# Designing a nanobody against a NERD domain-containing protein

The target is a NERD domain-containing protein from *Tetragenococcus osmophilus*, possibly just one domain of it.

Target sequence: MRQESHDLQYLEVLFDRNGLTSEEVKEYQKLSKGYQGEVEFDKLCQYFLNEEMSILDDITLFWNKNVTQIDKIIASEKVIYIIDIKNYYGNYRYENHCWTVNENILSNNIYEQLLRTVHITQQLFSQNGVKKTVKGVLAFINPSSQIEIVDTVDVLTLSSMQISQWLMTLQVEFGSSLWQDVIKNYHIPSFLNLVASLSLSI

Starting nanobody, numbered sequentially along the chain: QVQLVESGGGLVRTGGSLRLSCAASGSSYGKYYVKWYRQAPGLQREWIATILDGGLRQYASSVEGRFTGSRENEETVYLYLNNLEPEDTAVYYCEVLFVGTLETYWGQGTQVTVSS

Structure prediction before any mutation:
Amino acid sequence: MRQESHDLQYLEVLFDRNGLTSEEVKEYQKLSKGYQGEVEFDKLCQYFLNEEMSILDDITLFWNKNVTQIDKIIASEKVIYIIDIKNYYGNYRYENHCWTVNENILSNNIYEQLLRTVHITQQLFSQNGVKKTVKGVLAFINPSSQIEIVDTVDVLTLSSMQISQWLMTLQVEFGSSLWQDVIKNYHIPSFLNLVASLSLSI
Amino acid sequence: QVQLVESGGGLVRTGGSLRLSCAASGSSYGKYYVKWYRQAPGLQREWIATILDGGLRQYASSVEGRFTGSRENEETVYLYLNNLEPEDTAVYYCEVLFVGTLETYWGQGTQVTVSS
């Protein structure tokens, strides 16, 4: 089970003491909801997936002066799933390369961020001889969310109800862990460089 | 407090059938998911079936086509074991996840013995 970030722990202490501004309260609530959604997803994974599936949480990637955060990686025998977990509620719609929430346009394109991470991860793995396909998964864990995807996107998008169905299909897939597969195919120094480029402590 | 009770095990000849049930006592509220496992003597516990709310079912390859899960009401889940073989001899367990709380519970198991 993953731990709270240092920023969330800090804001939580100040919240308990009524020491936050109204803007800091909003930031605290945002971080707290995000963490709660990630924990809920972890519990579903623990229930549905067997112990041989390779699961990595809270991975930070560096690539070309960019930093990107991955909530969860699940590695099967042939596919590496890059999972972005959202604990949003409301009516979400994706159309014309744009997200709306209850008809209000969002400034950030959630799919674009995830697809960029998928491309980065695929390139890094290919450069290090990993032959698994990398796929993006956008998971809306909040049961109060409603999701409508009008445009075609190369991302598996899951509502709250669909997450359990998807995890159930994964439990029949067995394969070497990402790290075991890398070890078998690389010298130890190359593996350490891959780990350093994929995993940063938060 | 939730207690899970498996029942329906027993002794049966090769080719026979049994119906196992998994019932929760002390709680009947909300959606839940059921997984069935079995453990033969000296072996690790083996997943055999998952039954989701809404009728979706999945089975391990070792039992597919012979075992069928069913939810006939909100409080009881059945696992029908058909064409039983001696290799199916095991203690059968259910594991229940309550979707609203994401809490999991295990039963104590029911013995199935298949004679040749």
């Amino acid at each position: 089970m993953r731990q709270e970030s240092h920023d969330l722990q800090y804001l939580e202490v100040l919240f308990d003491r009524n020491g936050l501004t109204s803007e800091e309260v909003k930031e605290y609530q945002k971080l707290s909801k995000g963490y709660q959604g990630e924990v809920e997803f972890d519990k579903l994974c623990q229930y549905f997936l067997n112990e041989e599936m390779s699961i990595l949480d809270d991975i930070t990637l560096f690539w070309n002066k960019n930093v990107t955060q991955i909530d969860k990686i699940i590695a099967s025998e042939k596919v590496i799933y890059i999972i972005d977990i959202k604990n949003y509620y409301g009516n979400y719609r994706y159309e014309n390369h744009c997200w709306t929430v209850n008809e209000n346009i969002l400034s950030n394109n959630i799919y674009e961020q995830l697809l960029r991470t998928v491309h980065i991860t695929q390139q890094l793995f290919s450069q290090n001889g990993v032959k698994k396909t990398v796929k993006g998964v956008l998971a809306f864990i909040n049961p109060s969310s409603q999701i409508e995807i009008v445009d075609t996107v190369d991302v598996l998008t899951l509502s709250s109800m669909q997450i359990s169905q998807w995890l159930m299909t994964l439990q029949v897939e067995f394969g070497s862990s990402l790290w075991q597969d890398v070890i078998k195919n690389y010298h130890i120094p190359s593996f350490l460089n891959l780990v350093a480029s994929l995993s940063l402590s938060i | 407090q939730v207690q899970l009770v498996e029942s329906g095990g027993g002794l049966v000849r090769t080719g026979g059938s049994l119906r196992l049930s998994c019932a929760a006592s002390g709680s009947s509220y909300g959606k839940y998911y059921v997984k069935w496992y079995r453990q033969a003597p000296g072996l690790q516990r083996e997943w055999i079936a998952t039954i989701l709310d809404g009728g979706l079912r999945q089975y391990a390859s070792s039992v597919e086509g012979r075992f069928t899960g069913s939810r006939e009401n909100e409080e009881t889940v059945y696992l029908y074991l058909n064409n039983l073989e001696p290799e199916d001899t095991a203690v059968y367990y259910c594991e229940v996840l309550f979707v609203g709380t994401l809490e999991t519970y295990w039963g104590q198991g029911t013995q199935v013995t298949v004679s040749s």

All structures and outcomes here are model predictions, and none has been checked by experiment.

## R57T

What happens when the nanobody's CDR2 trades a long, charged arginine for threonine?

Result: The mutation is predicted to be advantageous, and the mutant becomes the running best. Neither residue makes steady contact with the target, so the contacts do not explain the gain.

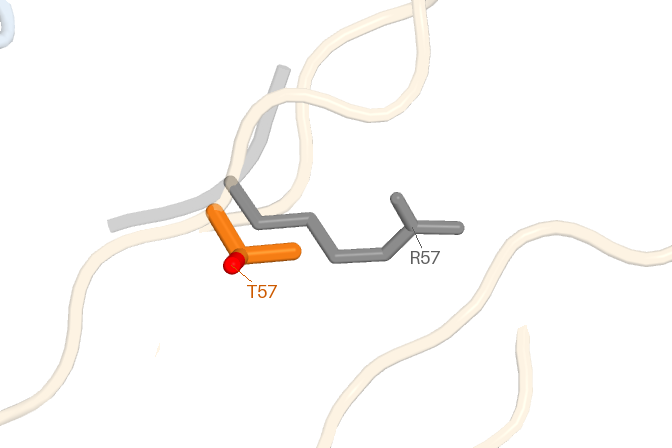
Close-up of R57T, with the old side chain gray, the new one orange and no target residue (blue in other close-ups) near enough to draw. In every panel, a dashed line is a polar contact in that particular model; the discussion ignores those that don't recur across predictions.

## Y33H+G54D

How does a smaller ring in CDR1 fare alongside a new acid in CDR2?

Result: The pair is superior by the score and is carried forward. H33 preserves the tyrosine's packing on target Y47, F48 and S164, its backbone hydrogen bond to Y47 and its hydrogen bond to S164. D54 adds a hydrogen bond to target Q165, where glycine had no steady contact. That bond may help, but neither mutation can be credited alone.

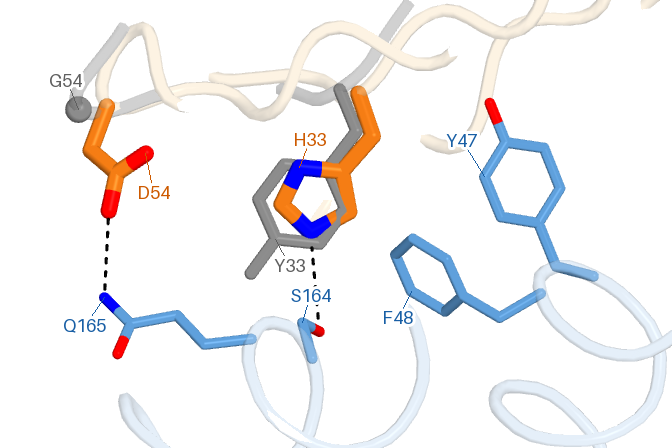
Y33H+G54D with target Y47, F48, S164 and Q165.

## E95I+L102R

Can CDR3 give up a charge at one position and gain one at another?

Result: This is predicted to be severely damaging. In the running best, E95 packs on target Y47 and shares a backbone hydrogen bond with it, while L102 rests on target E40, K43 and L44. The mutant has no reliable placement, and either mutation could be responsible.

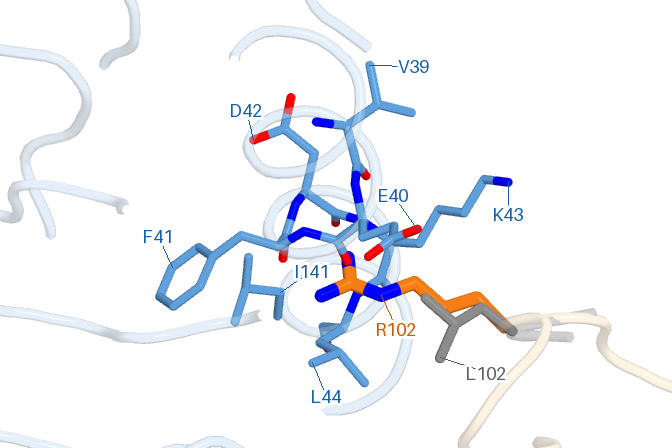
L102R overlaid on the earlier pose, near target E40, K43 and L44.

## V34A

Does trimming a CDR1 valine to alanine matter?

Result: The mutation is predicted to be tolerated, without displacing the running best. Both residues only graze target Y47, so there seems to be little contact to lose.

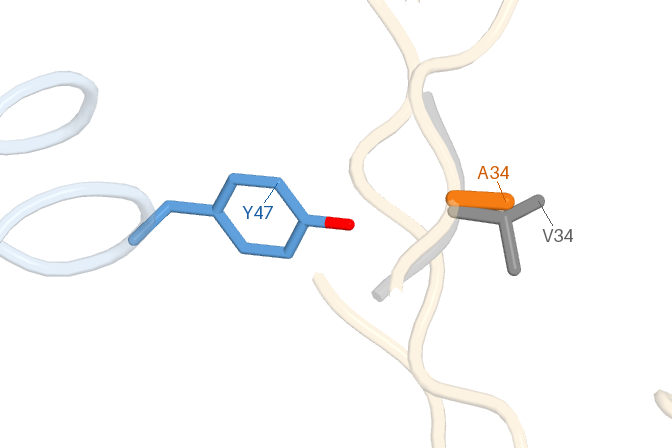
V34A beside target Y47.

## L97Y

What does an aromatic ring do in place of this CDR3 leucine?

Result: By the score, the mutant is inferior. L97 packs on target Y47, and tyrosine extends that contact to K43 and L44. However, the nanobody's L102 loses its packing on L44, suggesting that the ring crowds its neighbour.

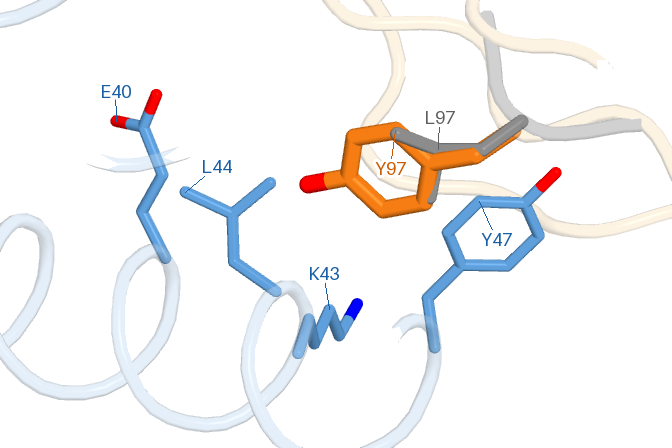
L97Y with target E40, K43, L44 and Y47.

## T104P

How does proline fare late in CDR3?

Result: Heavy damage is predicted. T104 packs on target Y47, which proline hardly reaches. The nanobody's E103 gains a salt bridge to target K43, while its K35 loses a hydrogen bond to the backbone of target F48. Proline restricts the backbone and may reshape the loop in a way the salt bridge cannot offset.

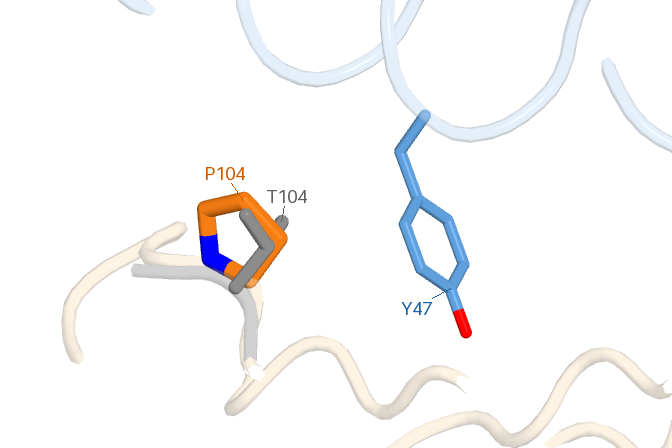
T104P beside target Y47.

## K35F+L52I

What if a CDR1 lysine becomes aromatic while a CDR2 leucine becomes its isomer?

Result: The mutant is far inferior by the score, and its position on the target is uncertain. K35 packs on target Y47 and hydrogen-bonds to the backbone of Y47 and F48, while L52 packs on target F48, Q165 and M168. Phenylalanine lacks lysine's donor group and isoleucine branches closer to the backbone, but their effects cannot be separated.

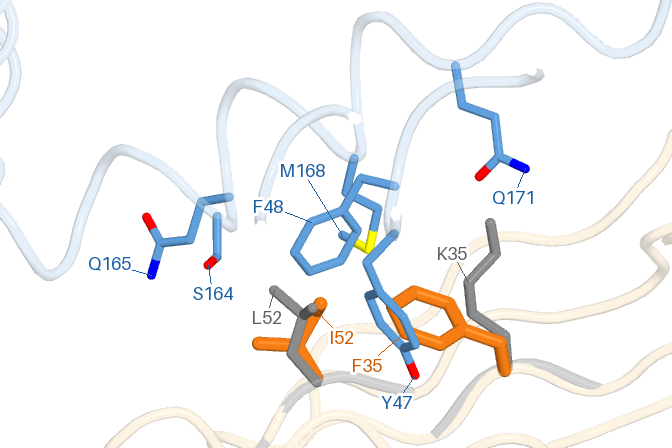
K35F+L52I overlaid on the earlier pose, near target Y47, F48, Q165 and M168.

## L52H+E95F

Is there room for new rings in both CDR2 and CDR3?

Result: The combination is predicted to be very damaging, with no dependable docking. Histidine brings polarity to the contact with target F48 and M168, and phenylalanine adds bulk beside target Y47. Either could upset the fit.

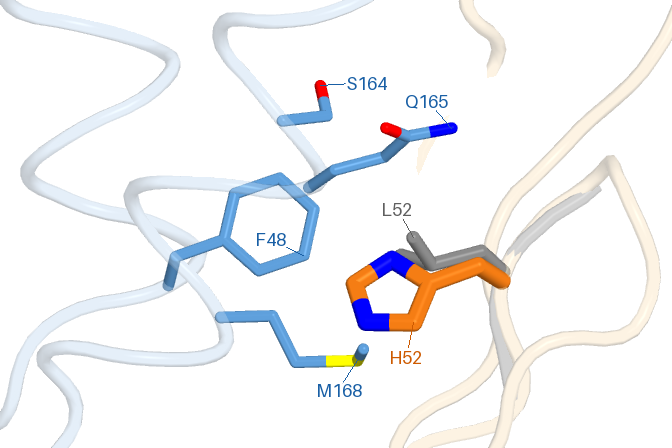
L52H overlaid on the earlier pose, near target F48, S164, Q165 and M168.

## D54Y

How does tyrosine compare with the aspartate introduced in CDR2?

Result: It is inferior by the score. Y54 still hydrogen-bonds to target Q165, and the nanobody's L56 gains packing on target M168, so the contacts leave the decline unexplained. A small or acidic residue may suit this position better.

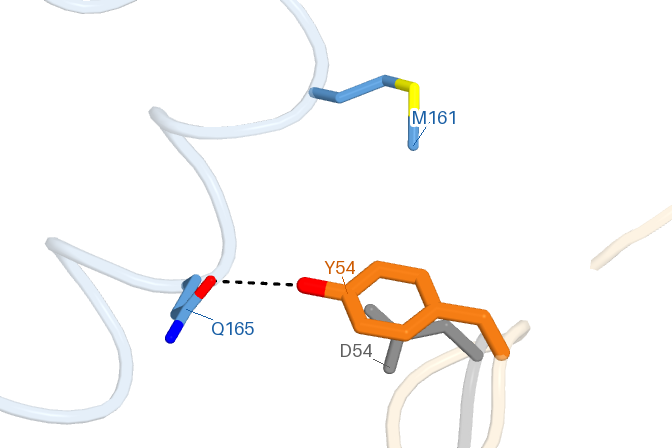
D54Y with target M161 and Q165.

## L97I

What follows from moving one methyl group on this CDR3 leucine?

Result: The mutation is predicted to be severely damaging. Leucine packs on target Y47, whereas the isoleucine mutant finds no convincing pose. Since tyrosine also fared worse, leucine's shape probably matters beyond its hydrophobicity.

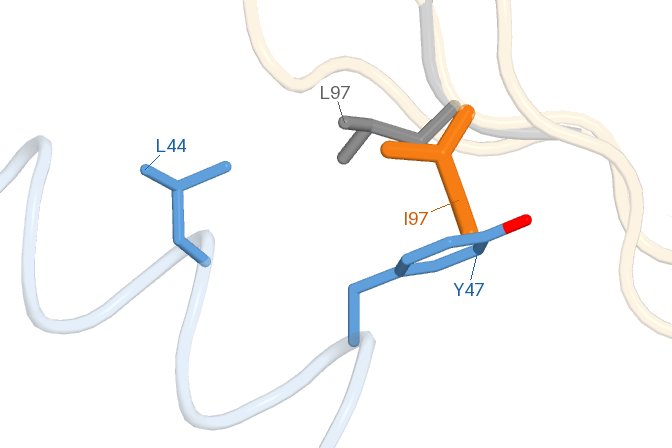
L97I overlaid on the earlier pose, near target L44 and Y47.

## V34K

How does lysine fare at the CDR1 position where alanine was tried?

Result: The mutant is greatly inferior by the score. Position 34 still just brushes target Y47, and the nanobody's T50 even gains a hydrogen bond to target Q171. These contacts do not account for the loss. This side chain probably faces the nanobody's core, which could accept alanine but not a long, charged residue.

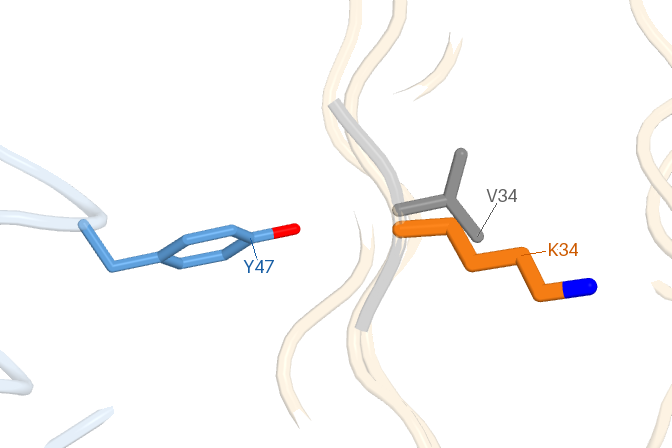
V34K beside target Y47.

## L56D

What does a second aspartate do in this stretch of CDR2?

Result: It is predicted to be damaging. L56 packs on target Q165, but D56 only skims Q165 and M168. The shorter, charged side chain seems to give up useful packing without making a bond in return.

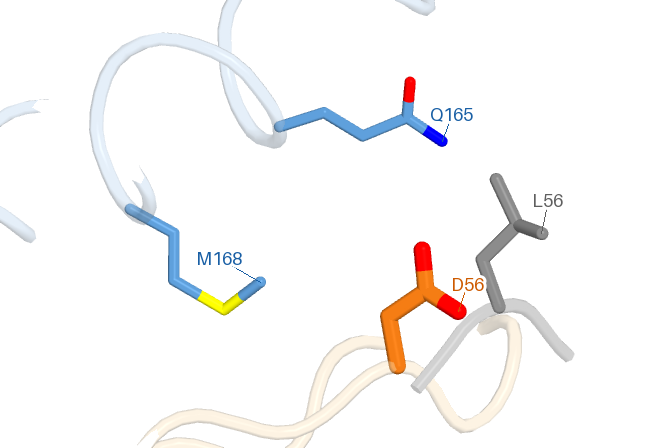
L56D with target Q165 and M168.

## L102R

What does this CDR3 arginine do on its own?

Result: Severe damage is predicted, and the mutant cannot be placed with confidence. L102 packs on target E40, K43 and L44. Arginine might pair with E40, but it would also bring positive charge near K43 and the nonpolar L44. This mutation could by itself account for the outcome of E95I+L102R, so the effect of E95I remains unknown.

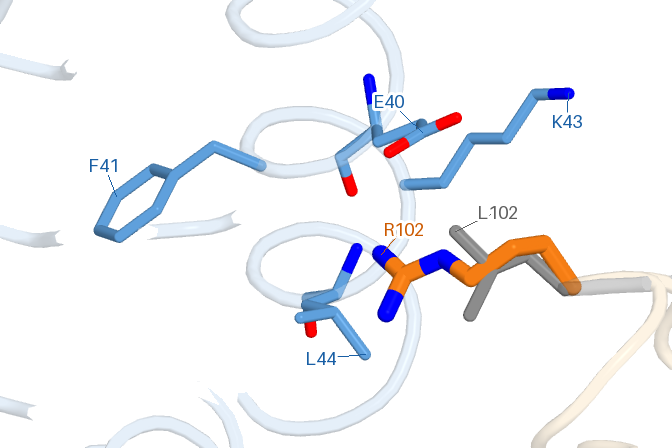
L102R overlaid on the earlier pose, near target E40, F41, K43 and L44.

## E95Q

Does it matter if the CDR3 glutamate becomes a neutral amide?

Result: The mutation is predicted to be tolerated, and the running best keeps E95. Glutamine, nearly identical in shape, retains the packing and backbone hydrogen bond with target Y47. The charge appears dispensable.

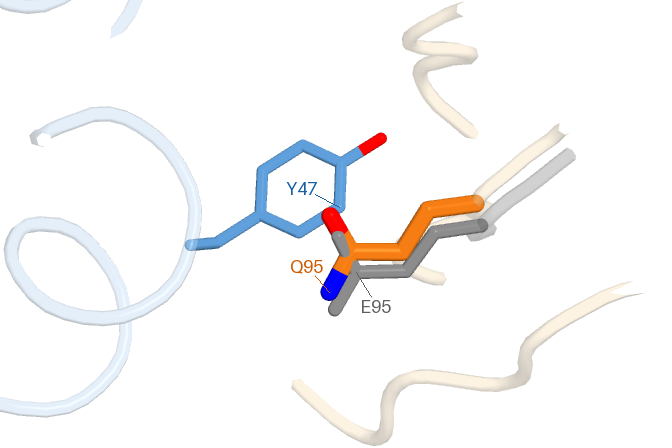
E95Q beside target Y47.

## E95Y+L97V

Can CDR3 grow at one position while shrinking nearby?

Result: By the score this mutant is far inferior, and it has no trustworthy pose. Both original residues pack on target Y47. Valine branches early, like the isoleucine already tried at 97, but the bulky tyrosine at 95 could also be responsible.

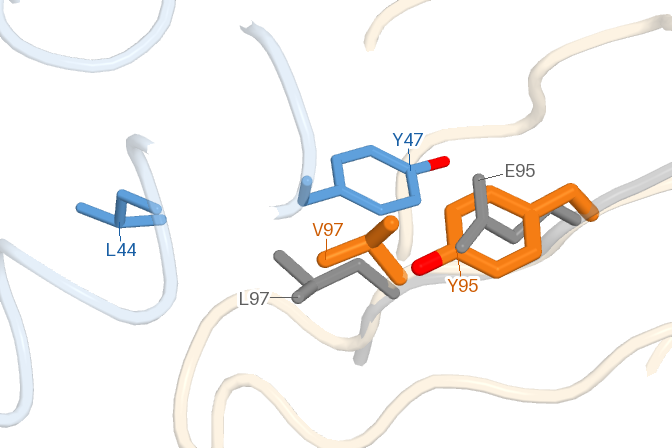
E95Y+L97V overlaid on the earlier pose, near target L44 and Y47.

## L52A

What happens when this CDR2 leucine is cut back to a methyl group?

Result: The mutation is predicted to be damaging. Alanine keeps target M168 but loses F48 and Q165. Elsewhere in the nanobody, L56 shifts its packing from Q165 to M168, H33 stops packing on target S164, and K35 loses its bond to the F48 backbone. Leucine seems to fill a space and steady its neighbours.

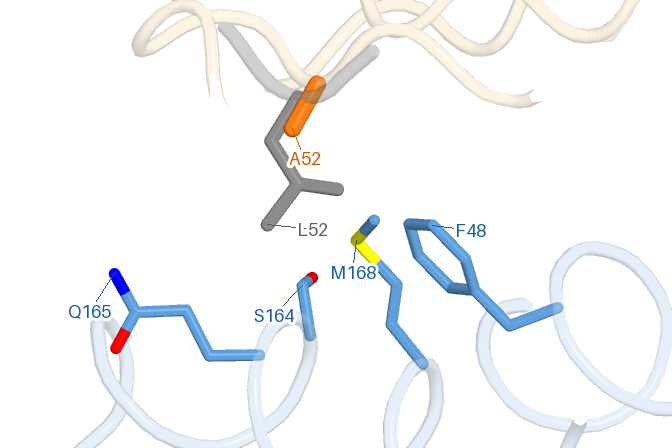
L52A with target F48, S164, Q165 and M168.

## Q58G

And what if a CDR2 glutamine loses its side chain altogether?

Result: The mutant is superior by the score and becomes the running best. Q58 packs on target M168, while glycine makes only glancing contact with M168 and V172. The nanobody's T50 gains a hydrogen bond to target Q171 and its L52 gains packing on target S164, although K35 loses its bond to the F48 backbone. Removing bulk may let CDR2 settle more snugly.

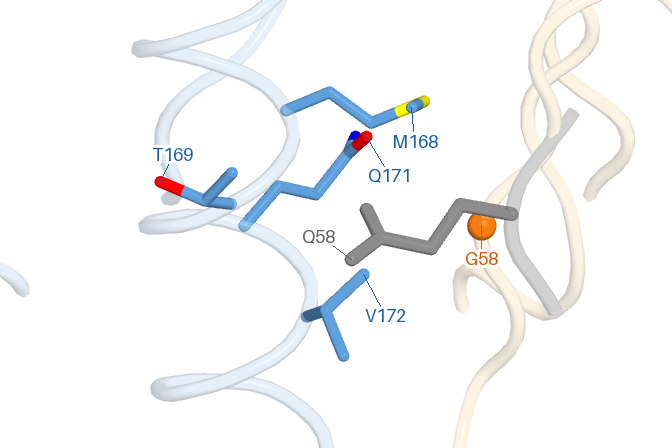
Q58G with target M168, T169, Q171 and V172.

## L52S+L102F

How does a small polar residue in CDR2 combine with an aromatic one in CDR3?

Result: The pair is predicted to be strongly damaging. L52 packs on target F48, S164, Q165 and M168, while serine keeps only a faint touch on M168. F102 preserves leucine's packing on target E40, K43 and L44. This and L52A point toward serine as a cause, though phenylalanine's share is unknown.

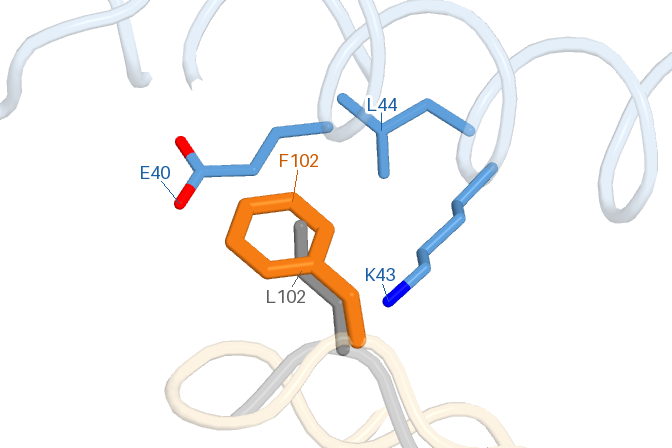
L102F with target E40, K43 and L44.

## Y33H+G54D+R57T+Q58G

The best design overall carries these mutations. It is far superior to the starting nanobody by the score, and its interface is predicted with confidence.

Final sequence: QVQLVESGGGLVRTGGSLRLSCAASGSSYGKYHVKWYRQAPGLQREWIATILDDGLTGYASSVEGRFTGSRENEETVYLYLNNLEPEDTAVYYCEVLFVGTLETYWGQGTQVTVSS

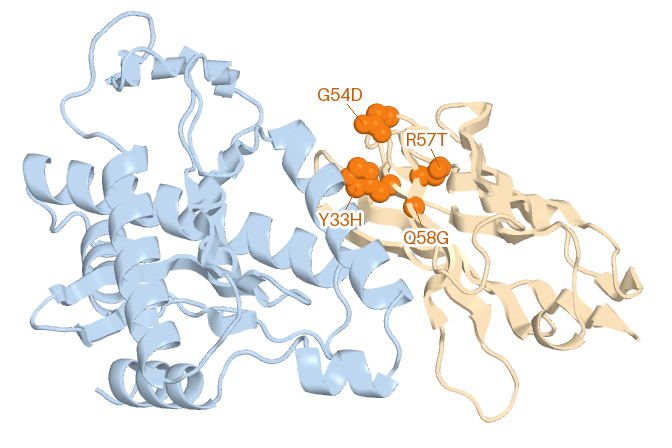
The final complex, with the target pale blue, the nanobody pale orange and the side chains that differ from the start as orange spheres.

What does this target want from a binder? The predictions favor surrounding the helical target residue Y47 with the nanobody's H33, K35, E95, L97 and T104. They favor leucine at 97, accept glutamate or glutamine at 95, and retain lysine at 35, though it was never changed alone. Nonpolar L102 covers target E40, K43 and L44 next door.

At the target's other helical patch, they favor leucine at 52, bridging F48 to S164, Q165 and M168. Q165 is met by a hydrogen bond from the nanobody's D54 and packing from its L56. Threonine is favored at 57 and glycine at 58. The nanobody's T50, W47 and S61, none of them varied, extend the interface along target M168, Q171, V172, G175 and S176.

The predictions argue against shrinking 52, placing isoleucine or tyrosine at 97, tyrosine at 54 or proline at 104, and introducing lysine at 34, aspartate at 56 or arginine at 102. Here they reward a close fit more than added bulk or contacts.